# Designing an antibody against a DUF2087 protein

The target is a DUF2087 domain-containing protein from Micrococcales. The modelled site is a largely helical surface with adjoining loops and strands.

Target sequence: MAPSDPGGLHWRRVLATLGNSHARTAYAQILLGAGLPELLPGVKEQQRSRALAALLASGLVEQRTPGGLVASETVFRELLAQQPRQPQTGPDRFLRLGRIVNYPANRAERRRLLERIAGEIAAPGEQLTEQQVNERLLDYADDVVLLRRYLVDFGLLQRTRSGSSYCLPPD

Starting antibody Fv: VH: EVQLVQSGAEVKKPGASVKVSCKASGYTFTNSDMHWVRQAPGQGLEWMGRIDPDDGNTNYAQKFQGRVTMTRDTSISTAYMELSRLRSDDTAVYYCARFFGRYWGQGTLVTVSS VL: QSVLTQPPSVSEAPRQRVTISCSGSSSNFGYYLVHWYQQLPGKAPKLLIYYNFFRAAGVSDRFSGSKSGTSASLAISGLQSEDEADYYCAADDFILFTSVFGGGTKLTVL

A model of the two together, with the target as the first chain:
Amino acid sequence: MAPSDPGGLHWRRVLATLGNSHARTAYAQILLGAGLPELLPGVKEQQRSRALAALLASGLVEQRTPGGLVASETVFRELLAQQPRQPQTGPDRFLRLGRIVNYPANRAERRRLLERIAGEIAAPGEQLTEQQVNERLLDYADDVVLLRRYLVDFGLLQRTRSGSSYCLPPD
Amino acid sequence: EVQLVQSGAEVKKPGASVKVSCKASGYTFTNSDMHWVRQAPGQGLEWMGRIDPDDGNTNYAQKFQGRVTMTRDTSISTAYMELSRLRSDDTAVYYCARFFGRYWGQGTLVTVSS
Amino acid sequence: QSVLTQPPSVSEAPRQRVTISCSGSSSNFGYYLVHWYQQLPGKAPKLLIYYNFFRAAGVSDRFSGSKSGTSASLAISGLQSEDEADYYCAADDFILFTSVFGGGTKLTVL
């Protein structure tokens, strides 16, 4: 039995089972301690039988004793272990809900993050006061002075000679 | 008491069709699937298909797809199985059954001989 | 198309225990539910065990079912001469609404 099969069809069967309203209701009843005679009162025998069959076949429900039903304590943990998280790439890995969590130590990665931010806060040709720049940078960081300084130091935002306005560099 | 009473034995020639009936009593006919299972002489049980009597929906074993038709008449609580293009190896006892219940019909012998 | 394999025959002495196996060839067998039937000569089959391990009403507690991996088993304890019969497993695919029977096992009580 190769582990190369464990993630795809099995988790789909769990989701398909819980997508059925009778199976989902029966699962909740079993979680609360119901036995077989108490499942899905008033539901047709075929539909009750199919709901229980789906719960048993998916691994959501097990027999622990003769005639006893219990919800699996491990099925969700086992499914999660089969499908490790895929790591994020690019600037998004330094952002949470659109705000910087940390600045990359690598200069090229830091530049890509800053390039994105510069392009989001200003349009080509737009002239901004320092207050306007700070207000727009608040969406990205608590320390707007540091972020603005990075943008200028990386050449991604130009400050005029008087210091009264900012713009994106030409090109 | 629950009963499933099937039609009587049939003798058919190759190429003909047979239709076996199964009359249910003692329960609500539309609450339970009806299955058809056959058994050739000296052989094991072979599932043919099922019908949901409530809506008439069917599923057939692949071996019988295209030759079997399962129907029902809810007004008389009766299920039917029709097998067409009969061959000598279709000679068997044909049962109706509530597959998850406790009840089988008495069986209907269908003999196919030239 | 699923295939269920049963031994063609088993035998055991009275008052002993016997186990009848039912093995699936499909990797999906773990997701099927297994039923067991007894068939006496000349009679229609009788349901013993459904959904792997539930006994049907009126069936003696000498009969029990179990399932693991690609195999299911019917166990009969305290064998009696009236237990001589053919025994069939069946498996249901609840997604496709199809079923298949095993080839059957003849039980002899010596």

All structures and binding outcomes here are computed predictions, and none comes from an assay. Residues are numbered sequentially along each chain. Each step modifies the current lead, the best design so far, and is compared with it.

## Loops of the antibody's binding surface

Does binding get worse or better with light-chain Y51W?

Worse, by prediction. This CDR-L2 substitution trades a phenol for a larger indole. Neither the starting design nor the variant docks reliably, so contacts cannot explain the decline.

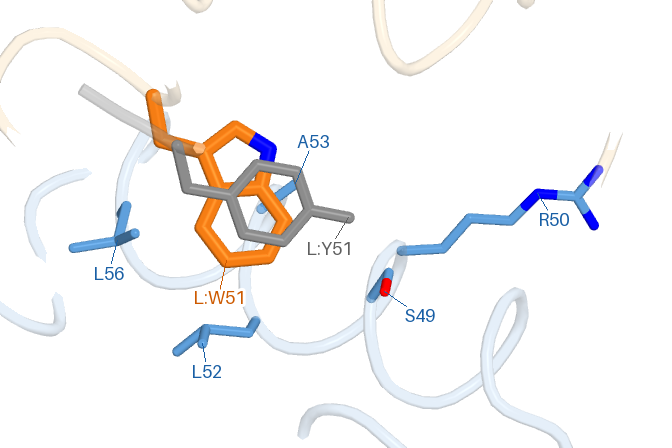
Light-chain Y51W near target S49, L52 and L56, with the old side chain gray, the new one orange and target residues blue. These views use one predicted model apiece and draw its polar contacts as dashes; the text follows the consensus of the predictions, so the two can differ.

How does heavy-chain D33N change binding?

It erodes predicted binding. The substitution removes a negative charge from CDR-H1 while keeping the shape. That charge may matter, but there is no dependable structure to show a partner.

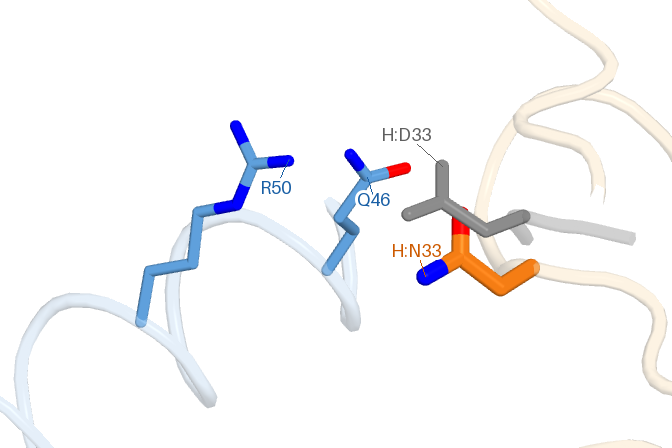
Heavy-chain D33N with target Q46 and R50.

What is the binding consequence of heavy-chain S32H?

Essentially unaltered binding is expected. An imidazole replaces a hydroxyl in CDR-H1, the antibody's placement stays uncertain, and the substitution is not kept.

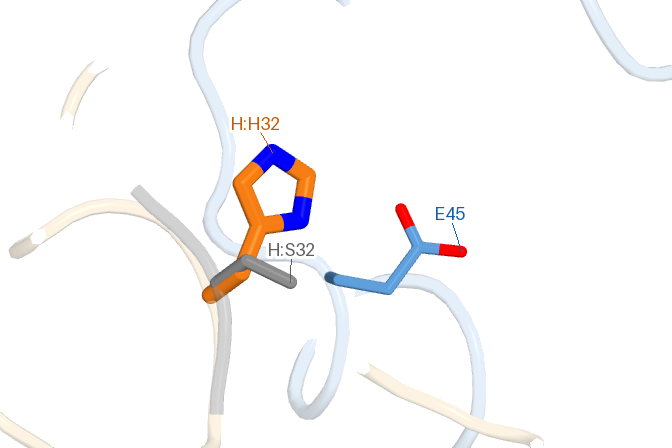
Heavy-chain S32H near target E45, with the old binder laid onto the new pose.

Do heavy-chain S32N, P53S and D54L together disrupt association with the target?

Yes, predicted association suffers. CDR-H1 gains an amide, while CDR-H2 loses a rigid proline and an acid. With docking unresolved, no single substitution can be blamed.

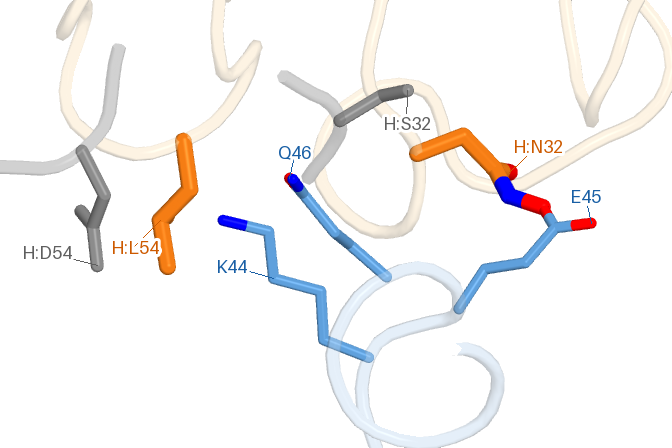
Heavy-chain S32N and D54L with target K44, E45 and Q46.

Is binding worse or better with light-chain F53R?

Worse, the prediction says. A flexible cation replaces an aromatic ring in CDR-L2. Losing hydrophobic surface or adding charge could be responsible, but no reliable contacts settle the matter.

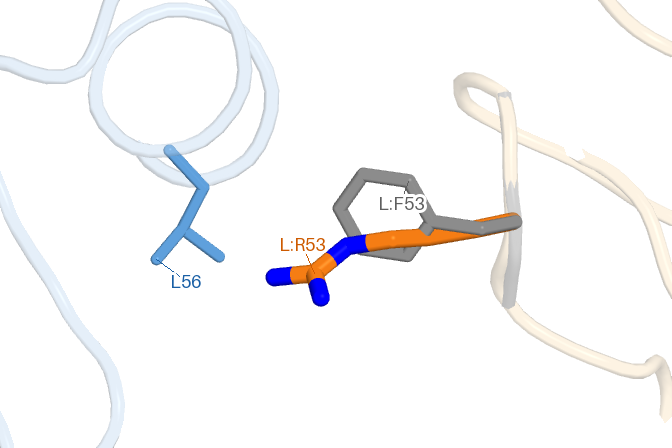
Light-chain F53R near target L56, with the old binder superimposed on the new pose.

How does light-chain F53W affect binding?

It weakens computed binding, and docking remains uncertain. Tryptophan keeps the aromatic character but adds bulk. Since arginine also fares worse, this position may prefer phenylalanine's size and shape.

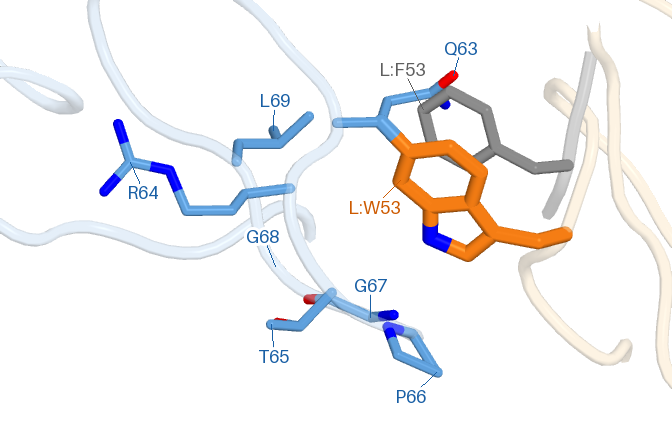
Light-chain F53W beside the target stretch from Q63 to L69.

What follows for binding from heavy-chain P53L with light-chain L33W and Y51H?

Reduced binding is predicted. CDR-H2 loses its proline, CDR-L1 gains a bulky ring, and CDR-L2 takes a smaller, more polar one. The modelled complex is too uncertain to say why this loses.

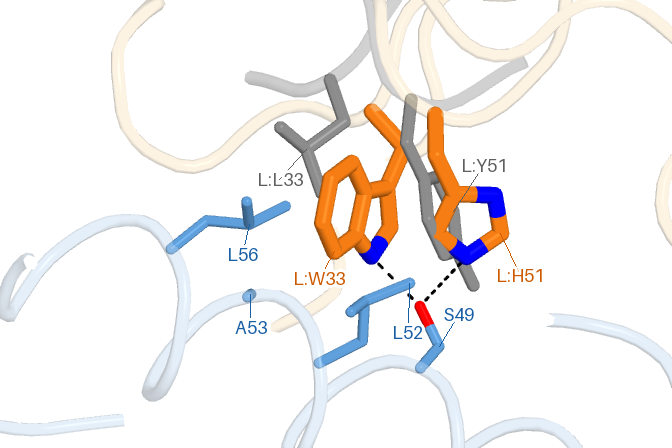
Light-chain L33W and Y51H near target S49, L52 and A53, with the old binder laid onto the new pose.

Do light-chain L33M, Y51H and F94V disrupt association?

Yes, modelled association declines, again without a settled pose. CDR-L1 gains a flexible methionine and CDR-L3 loses an aromatic ring. Every variant replacing light-chain Y51 has fared worse, although Y51H is never isolated. The starting design remains the current lead.

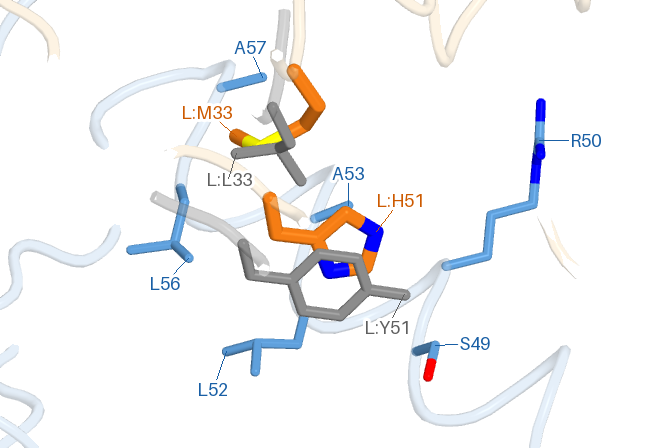
Light-chain Y51H and L33M with target S49, A53 and L56.

## Light-chain position 97 in CDR-L3

Does binding get worse or better with light-chain F97D?

Better, by prediction. The antibody now adopts a well-defined pose, in which the new aspartate forms a salt bridge with target R50. A carboxylate complements arginine's positive charge, and this pairing plausibly anchors the loop. The variant becomes the current lead.

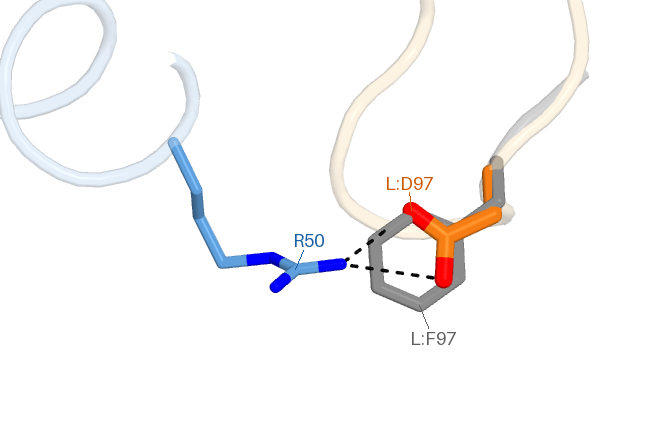
Light-chain F97D and target R50, with the old binder superimposed on the new pose.

How does light-chain D97G change binding?

It sharply erodes predicted binding. Glycine cannot make the salt bridge to target R50, and the defined pose disappears. The preceding gain therefore seems to come from adding the acid, rather than merely removing phenylalanine's bulk. Aspartate stays.

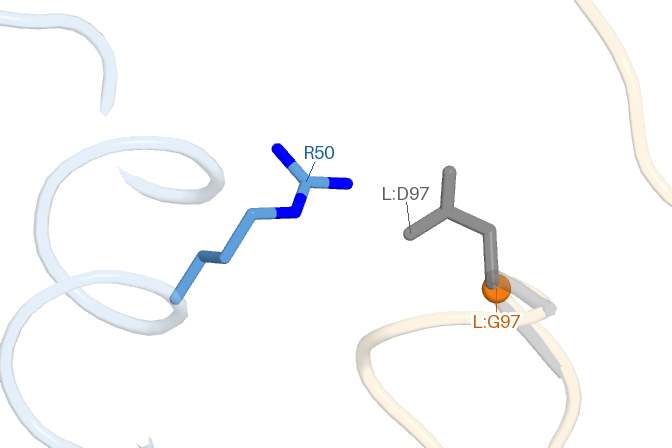
Light-chain D97G and target R50, with the variant laid onto the earlier design's pose.

## The heavy chain opposite target E45 and Q46

What is the binding consequence of heavy-chain D33T?

About the same binding is expected. Threonine rests against target Q46 as aspartate does, so that contact needs no charge, although asparagine fared worse in the starting design. Elsewhere, heavy-chain R98 gains a salt bridge to target E45, while heavy-chain F100 loses its packing there. These shifts may cancel, and the current lead is unchanged.

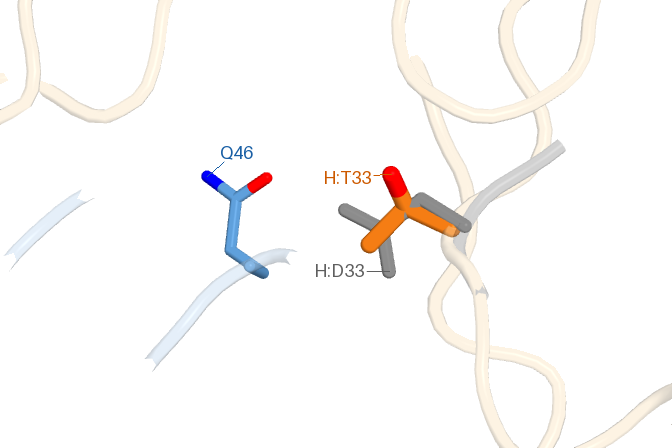
Heavy-chain D33T beside target Q46.

Does heavy-chain F99Y disrupt association?

No, predicted association is promoted. In CDR-H3, phenylalanine lies against target E45 alone, whereas tyrosine also reaches target Q46 and S49. The added hydroxyl probably suits this polar patch. The salt bridge from heavy-chain R98 to target E45 appears too, but it brought no net gain in the previous step. F99Y joins light-chain F97D in the current lead.

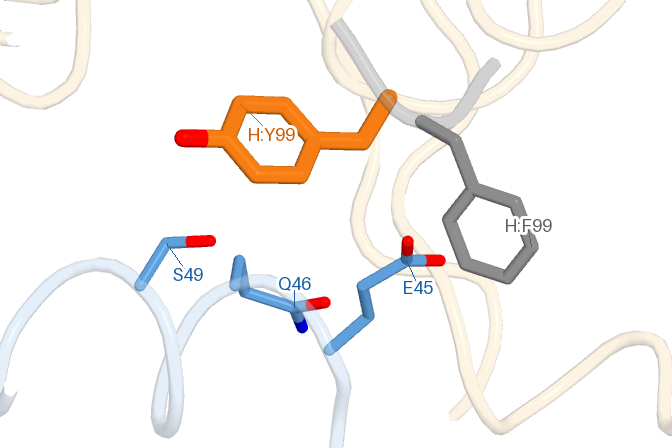
Heavy-chain F99Y with target E45, Q46 and S49.

## Contacts across both chains

Is binding worse or better with heavy-chain S32G and F100Y plus light-chain D97L?

Far worse, the prediction says. In the current lead, heavy-chain S32 hydrogen-bonds to target E45, heavy-chain F100 packs against the same residue, and light-chain D97 pairs with target R50. The variant has no reliable pose. Losing the acid is a likely cause, given the glycine result, but the other substitutions may contribute. None is kept.

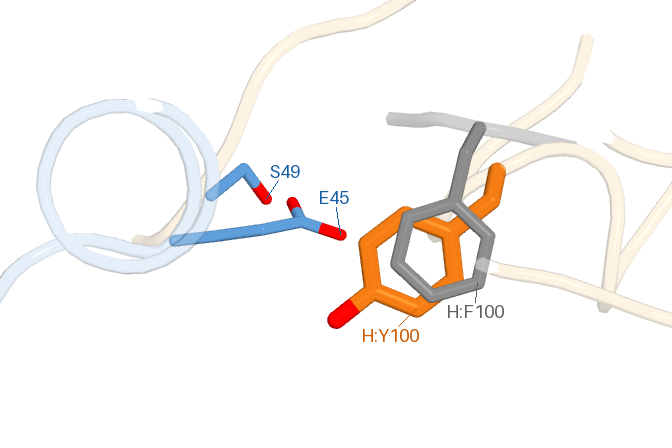
Heavy-chain F100Y near target E45 and S49.

How do heavy-chain D33E and D52P with light-chain F54S change binding?

They erode computed binding. The longer acid at heavy-chain position 33 still meets target Q46. Proline, however, removes a CDR-H2 salt bridge to target K44, and heavy-chain D54 loses its packing against that lysine.

In CDR-L2, phenylalanine covers target L36, G67 and L69, whereas serine only grazes L36. Light-chain F53 also loses contact with target R64. Both charge pairing and hydrophobic cover shrink, and either could explain the decline. The current lead stands.

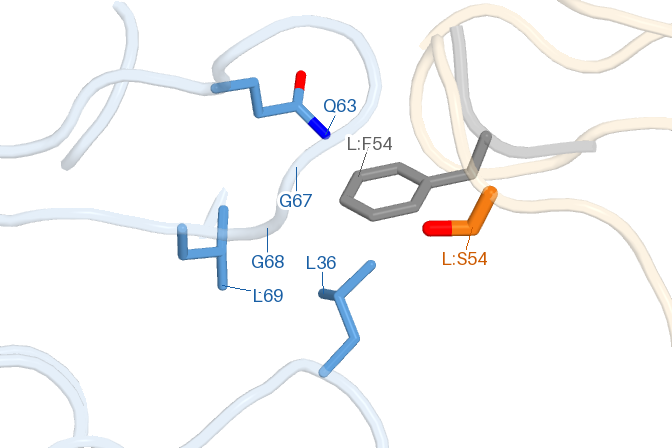
Light-chain F54S with target L36, G67 and L69.

What follows for binding from heavy-chain N31K and F100P with light-chain Y31D?

Greatly enhanced binding is predicted. In CDR-L1, tyrosine hydrogen-bonds to target R13 and lies against target R13 and A57; aspartate replaces these contacts with a salt bridge to R13. In CDR-H1, lysine keeps the backbone-to-backbone hydrogen bond with target E45 and adds a hydrogen bond to the backbone of target G42. In CDR-H3, proline gives up most of phenylalanine's contact with target E45 but may stiffen the loop.

Other contacts shift as well. Light-chain Y51 trades hydrogen bonds with target S49 and Q63 for one with target E45, and light-chain F53 gains packing against target L56 and L69. Heavy-chain R98 loses its salt bridge, which suggests that it is dispensable. Pairing another target arginine with an acid is an attractive explanation, but no substitution is isolated. All three enter the current lead.

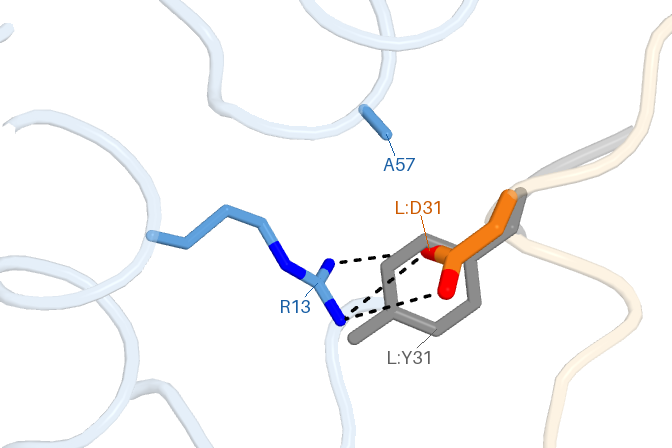
Light-chain Y31D with target R13 and A57.

Does light-chain F94W disrupt association?

Yes, modelled association weakens. In CDR-L3, phenylalanine sits against target S49, R50 and A53 and makes a backbone hydrogen bond to R50. Tryptophan loses that bond and the S49 contact, perhaps because its larger ring displaces the loop. Phenylalanine stays.

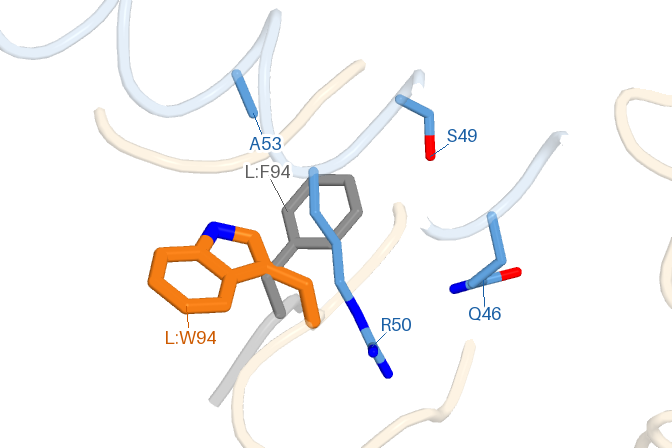
Light-chain F94W with target S49, R50 and A53.

## The whole interface

The best design carries heavy-chain N31K, F99Y and F100P with light-chain Y31D and F97D. It is predicted to bind far better than the start, with a confidently modelled interface.

Its sequence: VH: EVQLVQSGAEVKKPGASVKVSCKASGYTFTKSDMHWVRQAPGQGLEWMGRIDPDDGNTNYAQKFQGRVTMTRDTSISTAYMELSRLRSDDTAVYYCARYPGRYWGQGTLVTVSS VL: QSVLTQPPSVSEAPRQRVTISCSGSSSNFGDYLVHWYQQLPGKAPKLLIYYNFFRAAGVSDRFSGSKSGTSASLAISGLQSEDEADYYCAADDFILDTSVFGGGTKLTVL

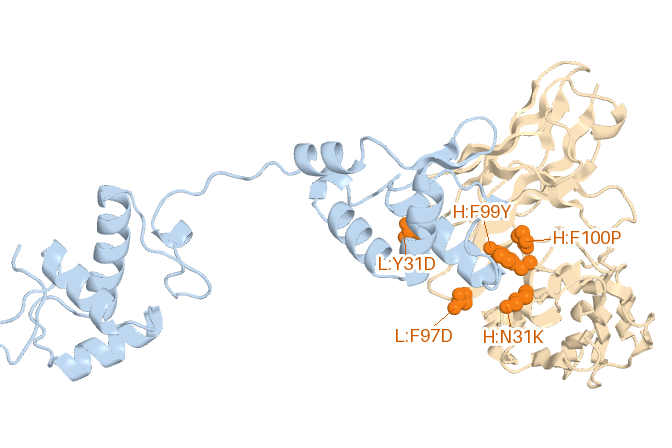
The final complex, with the target pale blue, the binder pale orange and side chains that differ from the start as orange spheres.

The predictions favor acids opposite the target's basic residues. The best-supported pair is light-chain D97 with target R50. Light-chain D31 likewise meets target R13, and heavy-chain D52 and D54 meet target K44.

They also favor tyrosines near polar target E45 and S49, where heavy-chain Y99 and light-chain Y51 combine packing with hydrogen bonding. Phenylalanines suit light-chain positions 53 and 54, which together cover target L36, L56 and L69, and light-chain position 94, against the helix bearing target R50. Heavy-chain K31, which bonds to the target backbone, and heavy-chain P100 are supported only in combination with light-chain D31.

Above all, the predictions argue against removing the acid at light-chain position 97. They also disfavor tryptophan at light-chain positions 51, 53 and 94, arginine at light-chain position 53, and giving up a salt bridge to target K44 together with aromatic cover of the target's leucines.